# Fitting an antibody to a bacterial BRCT protein

The target, a BRCA1 C Terminus (BRCT) domain-containing protein from Desulfobulbaceae, possibly just one domain of it: MSLTEYFANSENREMIASLLDLGLTIETVVQGNSENNPLEGAIFLFTGSLSQMSRNEAKQLVKDLGGRVVSGLSKKVTHLVAGEKAGSKLKKAAELGVTVVDESAFLRIVGRT

The starting binder, an antibody Fv: VH: QVQLLESGAELARPGASVKLSCKASGYTFPNYAFQWVRQRPGQGLEWIGAIYPGNGETRYSQKFKGKATLTADTSSSTASMQLSSLASEDSAVYYCARAGPGFLYWGQGTSVTVSS VL: DIQMTQSPSSLSASLGGKVTITCKANQDVSNFVAWYQHKPGKGPRLLIYYANALASGISSRFSGSGSGRDYSFSISNLEPEDAATYYCLQDENDPPTFGGGTKLEIK

Computed backbone of the complex, before any changes:
């Protein structure tokens, strides 16, 4: 059984959660070893292009800080990183109460500057 | 765990120079900018400058150009600030901080006292 | 340089209460405002970044709001450990500049 098949089963995931009450979490052990998660709970969506880095570099910076990156706008998005874009995503983000940041704000949030 | 450990207290005479250090651990040192901030006795916080160790780029408050020099040594994971031509108004507590987000992790502060 | 006018410079409040501190910039800072707690003998602690985002590990009793030039920071359900000096910081434009600070006493 591959790890992928093992974790596809919801009963196996629930059993792993029970074992975590014994002081070991697969996710906690991975996260707890010499790392920082200052963006834990933050959910980023990128739209448009960035001038200072590739989109993949930007996504990796978020992940290195414990944040998550998604591909679609929803109320769960905490940060919409807006490159050179105008239009419906910015309007919809405002309607959903999603914080919009430009590239310079993003760079400060991830500690590039 | 991210930690920033600043060097010990400095006592200097007017006109001297001191070098303050900030040793980082618990993260990939070159990936995040360092900020330097001071607090003079009875005063608020004052930004001095920043360095990005990944490429060595620096930014300085105009007030501290010529006074402060920022460097970073990737091999020892240490950011440093040299303060030159010390005067009594340079007596303060000096902090290093790592960016991302904001000034997120701070050292404990290094006291610099300039006395004749 | 951008000036951050922080008010009040000091205040005293009761346990379980709520306080609000403001910072006004002399130009638009586009939500590039953070709030720090500073206690003697320690480095400052980030509470709020980008005007209203709660830093990781910080209690939801702390909150920030505002836009443009006008920013506010609040602490609800005050605890004894909240006694400290609080600073806003703008970093829209170099140099980043702090407000003058607010010393909070808990009575």
């Amino acid at each position: 059984m591959s790890l992928t098949e093992y974790f596809a089963n919801s009963e196996n995931r629930e059993m792993i959660a029970s074992l975590l009450d014994l002081g070991l979490t697969i996710e906690t052990v991975v996260q707890g070893n010499s790392e920082n998660n200052p963006l834990e709970g933050a959910i980023f969506l990128f739209t448009g292009s960035l001038s200072q880095m590739s989109r993949n570099e930007a996504k990796q910076l978020v992940k290195d800080l414990g944040g998550r990156v998604v591909s679609g706008l929803s109320k769960k998005v905490t940060h919409l990183v807006a490159g050179e874009k105008a239009g419906s995503k910015l309007k919809k983000a405002a309607e959903l109460g999603v914080t919009v940041v430009d590239e310079s704000a993003f760079l400060r949030i991830v500690g590039r500057t | 765990q991210v930690q920033l450990l600043e060097s010990g207290a400095e006592l200097a005479r007017p006109g001297a120079s001191v070098k303050l250090s900030c040793k980082a651990s618990g993260y990939t040192f070159p990936n995040y900018a360092f900020q330097w901030v001071r607090q003079r006795p009875g005063q608020g916080l004052e930004w001095i400058g920043a360095i990005y160790p990944g490429n060595g780029e620096t930014r300085y408050s105009q007030k501290f150009k010529g006074k402060a020099t920022l460097t970073a040594d990737t091999s020892s994971s240490t950011a440093s600030m040299q303060l030159s031509s010390l005067a009594s108004e340079d007596s303060a507590v000096y902090y290093c901080a790592r960016a991302g987000p904001g000034f997120l992790y701070w050292g404990q502060g290094t006291s610099v006292t300039v006395s004749s | 340089d951008i000036q951050m006018t922080q008010s009040p410079s000091s205040l005293s409040a009761s346990l379980g209460g709520k306080v609000t501190i403001t910072c006004k910039a002399n130009q638009d800072v586009s939500n590039f405002v953070a709030w720090y707690q500073h206690k003697p003998g320690k480095g400052p602690r980030l509470l709020i970044y980008y005007a209203n985002a709660l830093a990781s590990g910080i209690s939801s009793r702390f909150s920030g709001s505002g836009s443009g030039r006008d920013y506010s920071f609040s602490i609800s359900n005050l605890e004894p450990e909240d006694a400290a000096t609080y600073y806003c910081l703008q970093d829209e434009n170099d140099p980043p500049t702090f407000g003058g600070g607010t010393k909070l006493e808990i009575k």

The site centers on the target's C-terminal helix and tail, from S104 to T113, with P38, L39, L65, T99 and V101 alongside. Antibody residues are called heavy or light and numbered sequentially along each chain. All structures and outcomes here are computed, and none has been checked by experiment. Each variant is built from and compared with the best design so far, the template.

## Around the target's N36 and P38

Heavy G26 grazes target N36, while light A55 has no stable contact. Would heavy G26->N with light A55->I be worth keeping? Yes, predicted binding improves, and both enter the template. Heavy N26 makes no lasting contact and light I55 only brushes target P38, but heavy V2 gains a backbone hydrogen bond with target N36, and light Y49 settles against target L39. The benefit may be indirect, and neither replacement can claim it alone.

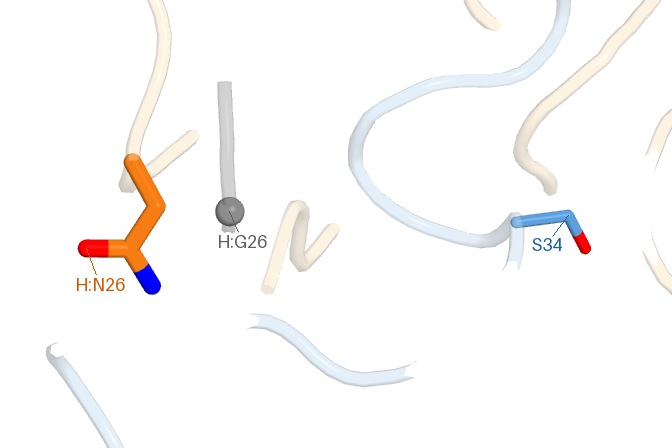
Heavy G26->N near target S34, with the old residue in gray, the new in orange and the target in blue. Dashes in these pictures mark polar contacts in a single prediction; a bond that most other predictions lack is treated as absent in the text.

## The C-terminal helix and tail

Heavy Y32 lies against target L65, V110 and G111, and light F32 against target A105 and R108. Does heavy Y32->E with light F32->L make the antibody bind better? No, predicted binding is far worse. No reliable pose emerges, so the new contacts are unknown. A charge beside nonpolar residues is a plausible cause, but the two effects cannot be separated.

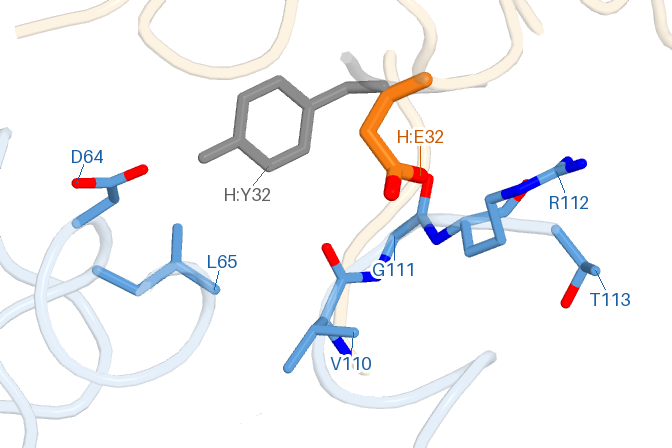
Heavy Y32->E, laid onto the template's pose, with target L65, V110 and G111.

Heavy Y52 rests on target R112. Is heavy Y52->D expected to increase affinity? No, a decrease is expected. The aspartate hardly reaches the arginine, suggesting that an opposite charge on a short side chain cannot replace the ring's broad contact.

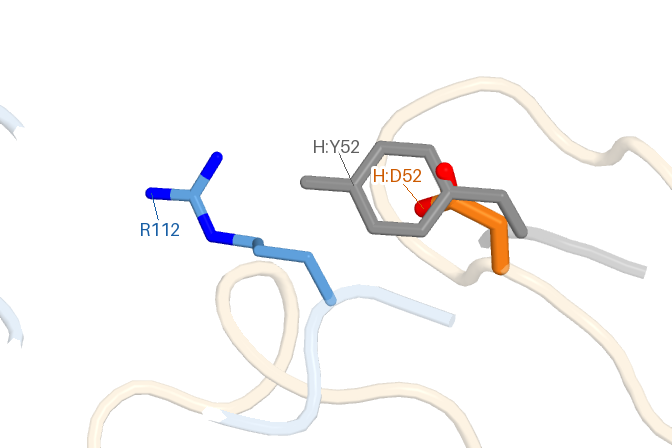
Heavy Y52->D beside target R112.

## The second CDR of each chain

Light A53 has no consistent partner on the target. If light A53->F were adopted, would it earn its place? Yes, modelled binding improves greatly, and this becomes the template. The ring lies against target T78, H79 and T99, probably burying surface that alanine is too short to reach.

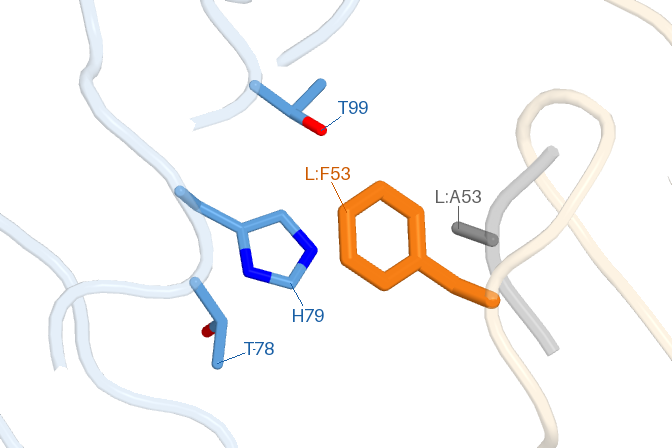
Light A53->F with target T78, H79 and T99.

On this template, heavy Y52 still leans on target R112. Does heavy Y52->D help here? No, it is again predicted to bind worse. The aspartate holds no steady contact, and heavy E57 loses its salt bridge to target R112, although heavy N31 gains a backbone hydrogen bond there. The missing ring is the likely cost in both backgrounds.

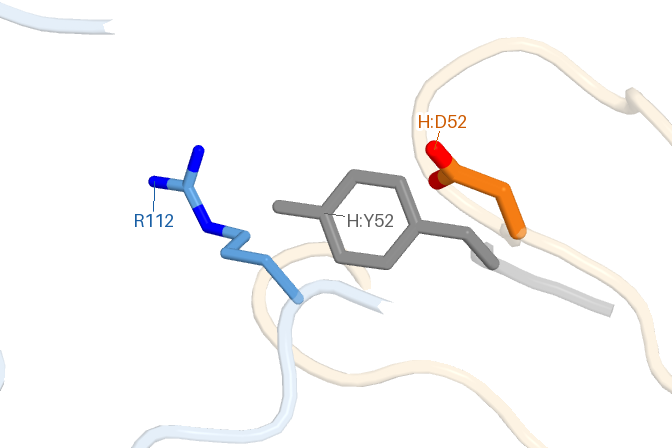
Heavy Y52->D and target R112.

## Facing the target's helices

Heavy Y105 touches target E35 and hydrogen-bonds to its backbone. Light D91 holds target R108 through a salt bridge and a backbone hydrogen bond. Should heavy Y105->R with light D91->E raise affinity? No, little change is expected, and the template stays. Heavy R105 forms a salt bridge with target E35, but light E91 keeps only the backbone bond. Heavy E57 also loses its bridge to target R112, and light F32 leaves target S104. Gains and losses may cancel.

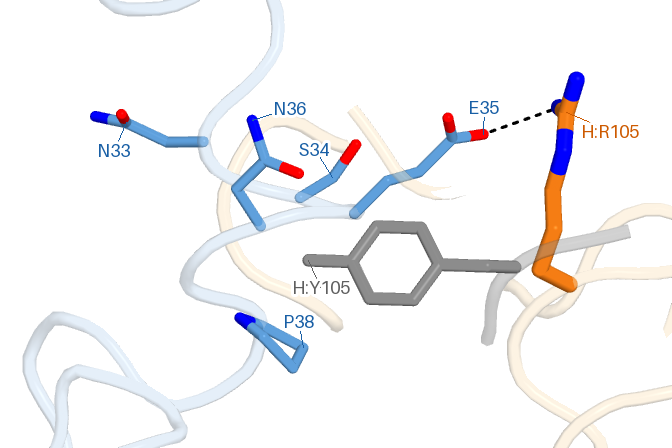
Heavy Y105->R with target E35, N36 and P38.

Heavy Y32 covers target L65, V110 and G111. Would heavy Y32->T be worth adopting? No, predicted binding falls sharply. Threonine retains only target G111, and the bridge from heavy E57 to target R112 disappears. This nonpolar patch seems to need a large side chain, which also fits the earlier glutamate variant.

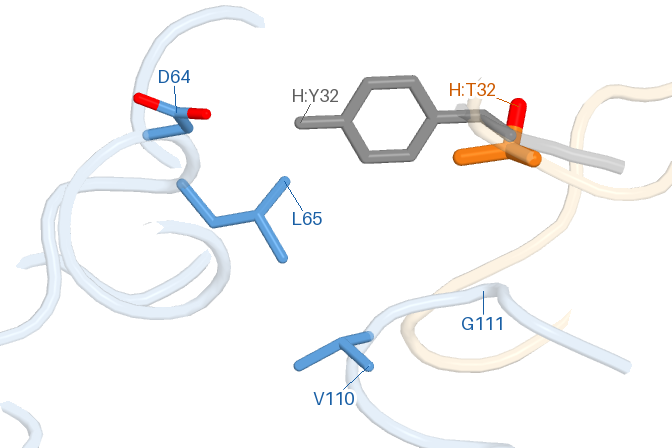
Heavy Y32->T with target D64, L65, V110 and G111.

Light D91 pairs its charge with target R108. Does light D91->Y improve binding? No, computed binding weakens. Tyrosine keeps the backbone bond and rests against the arginine, but the salt bridge goes, as does heavy E57's bridge to target R112. The ring's bulk may be a poor fit, and the lost charge need not be the cause.

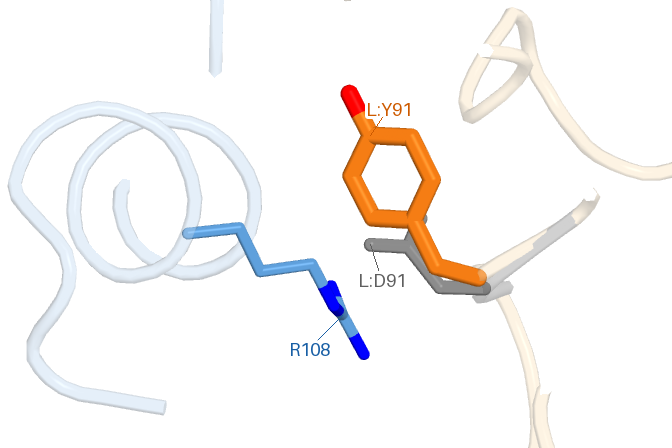
Light D91->Y beside target R108, with the template laid onto the variant's pose.

Light F32 sits against target S104, A105 and R108. Is light F32->S expected to increase affinity? Yes, an increase is expected, and serine joins the template. It hydrogen-bonds to target R108, which also gains a salt bridge from light E92, while light Y50 bonds to the backbone of target V100. A small polar residue probably lets these partners approach. Heavy E57's bridge to target R112 is lost here too, so it appears dispensable.

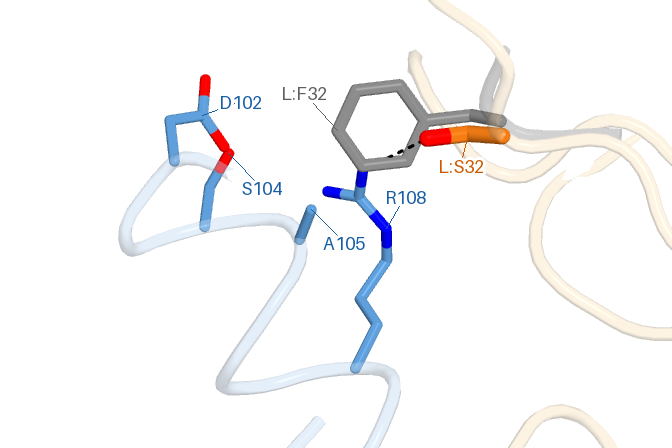
Light F32->S with target D102, S104, A105 and R108.

## Light CDR2 and heavy CDR3

Light S56 touches target P38, and their backbones share a hydrogen bond. Would light S56->Q be worth keeping? Not especially: predicted binding barely moves, so serine stays. Glutamine contacts target P38 and E40 but gives up the backbone bond, apparently an even trade.

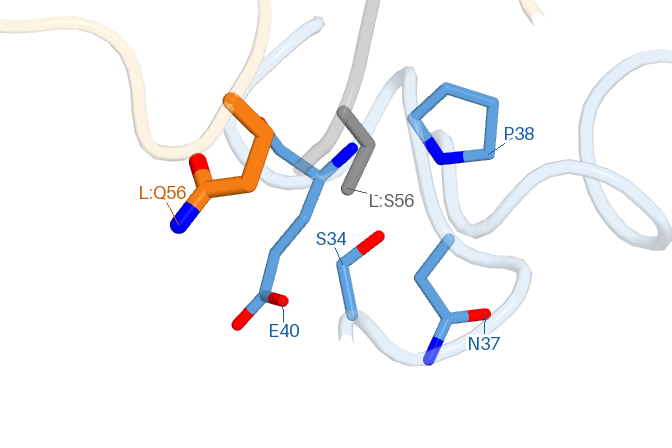
Light S56->Q with target S34, N37, P38 and E40.

Heavy G100 skims target P38, L65 and R108 through G111, while light D91 bridges to target R108. Does heavy G100->T with light D91->W tighten binding? No, modelled binding is much worse. Threonine meets target L65 and V110 and bonds to the backbone of I109. Tryptophan covers target A105, R108 and I109, and heavy R59 bonds to target T113's backbone. However, the light D91 salt bridge is gone, heavy A99 leaves target G111, and light S32 releases target R108. Added bulk at either position may disturb a close fit.

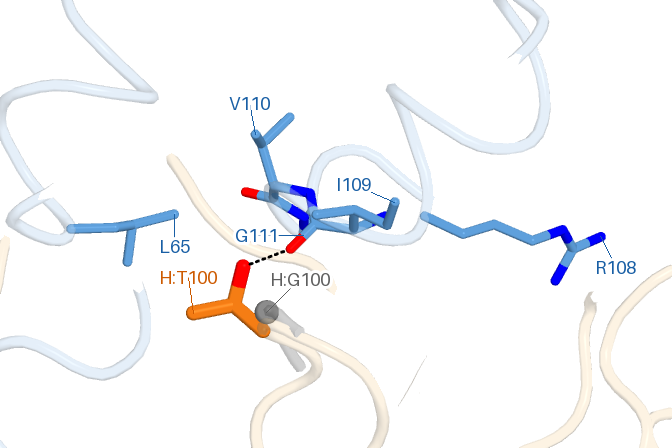
Heavy G100->T with target L65 and R108 through G111.

Heavy N55 only grazes target R112, as heavy G102 does target R108. Should heavy N55->G with heavy G102->Y raise affinity? No, essentially no change is expected, and neither is kept. Heavy G55 has no stable contact, and heavy Y102 forms a backbone-to-backbone hydrogen bond with target R108. The ring itself finds no clear partner, which may explain why it adds little.

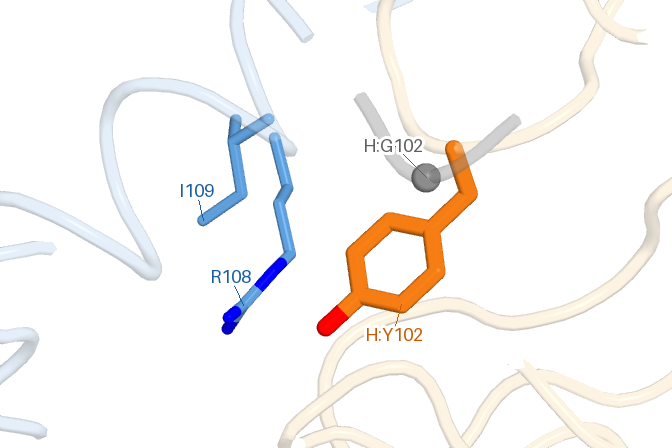
Heavy G102->Y with target R108 and I109.

## Around the target's H79

Light Y49, a framework residue, lies against target L39 and I109 and hydrogen-bonds to H79. Would light Y49->V be worth adopting? No, predicted binding drops steeply. Valine makes no lasting contact, light Y50 leaves target A105, and light F53 shifts from target T78 and T99 to L39 and A42. The tyrosine probably both grips the target and positions its neighbors.

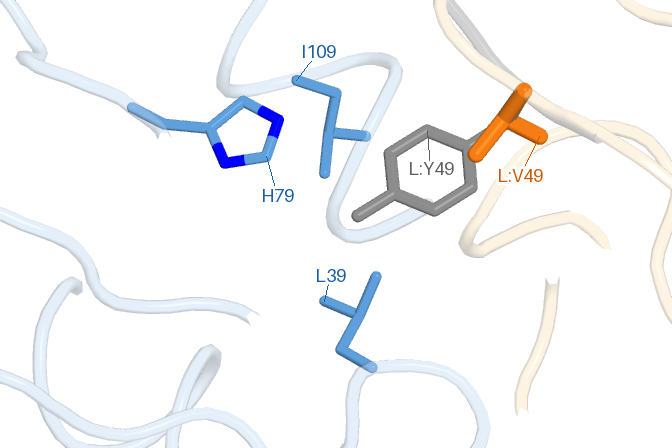
Light Y49->V with target L39, H79 and I109.

Light F53 spans target T78, H79 and T99, and light S56 holds target P38. Does light F53->I with light S56->D make a better binder? No, computed binding declines. Isoleucine retains only target H79, while aspartate loses the backbone bond and merely brushes target Q31, N33, P38 and E40. Light Y49 and Y50 also lose target L39 and A105, respectively. Reduced coverage, or an acid near target E40, could be responsible.

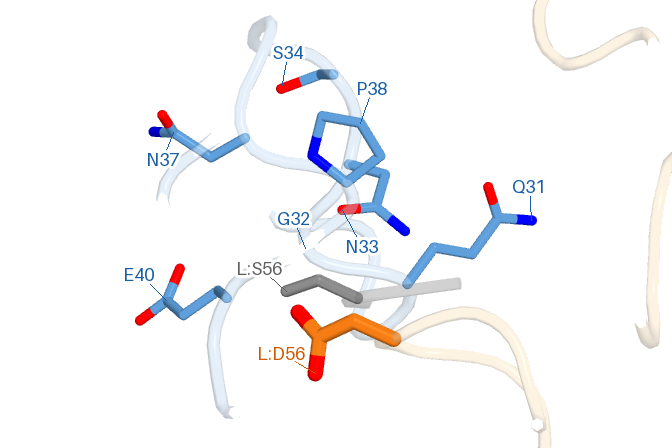
Light S56->D with target Q31, N33, P38 and E40.

## From the target's R108 to T113

Heavy A33 shares a backbone hydrogen bond with target G111 and touches T113, while light D91 bridges to target R108. Is heavy A33->S with light D91->V expected to increase affinity? No, about the same affinity is expected, and the template stands. Serine adds a hydrogen bond to target T113's backbone. Valine keeps the packing and backbone bond with target R108 without the salt bridge, and heavy Y105 loses its bond to target E35. Either serine compensates, or modest size matters more than charge at light 91.

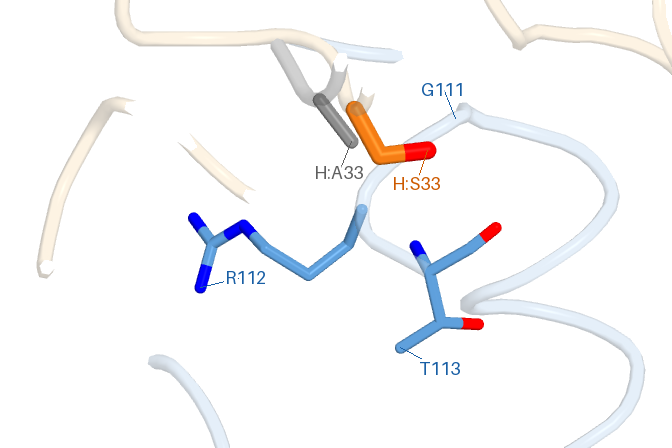
Heavy A33->S with target G111, R112 and T113.

## The whole interface

The best design carries heavy G26->N and light F32->S, A53->F and A55->I. It is predicted to bind far better than the start, with a confidently modelled interface.

Its sequence: VH: QVQLLESGAELARPGASVKLSCKASNYTFPNYAFQWVRQRPGQGLEWIGAIYPGNGETRYSQKFKGKATLTADTSSSTASMQLSSLASEDSAVYYCARAGPGFLYWGQGTSVTVSS VL: DIQMTQSPSSLSASLGGKVTITCKANQDVSNSVAWYQHKPGKGPRLLIYYANFLISGISSRFSGSGSGRDYSFSISNLEPEDAATYYCLQDENDPPTFGGGTKLEIK

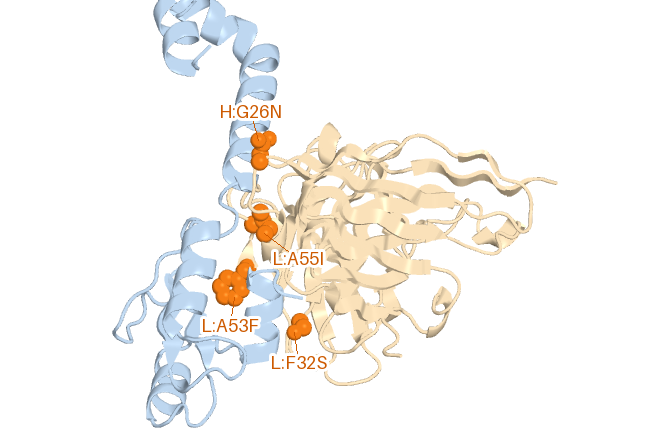
The final complex, with the target in pale blue, the antibody in pale orange and side chains that differ from the start as orange spheres.

The predictions favor aromatic rings where they can spread across the target: heavy Y32 on target L65 and V110, heavy Y52 on target R112, light Y49 on target L39, H79 and I109, and light F53 on target T78, H79 and T99. Around target R108 they prefer polar partners, with a small serine at light 32 beside light D91 and E92. Heavy N26 and light I55 are supported only as a pair.

They argue against shrinking those four rings or putting an aromatic residue at light 91, and suggest caution about enlarging heavy G100. Extra contacts alone do not ensure better predicted binding, especially when they displace existing ones.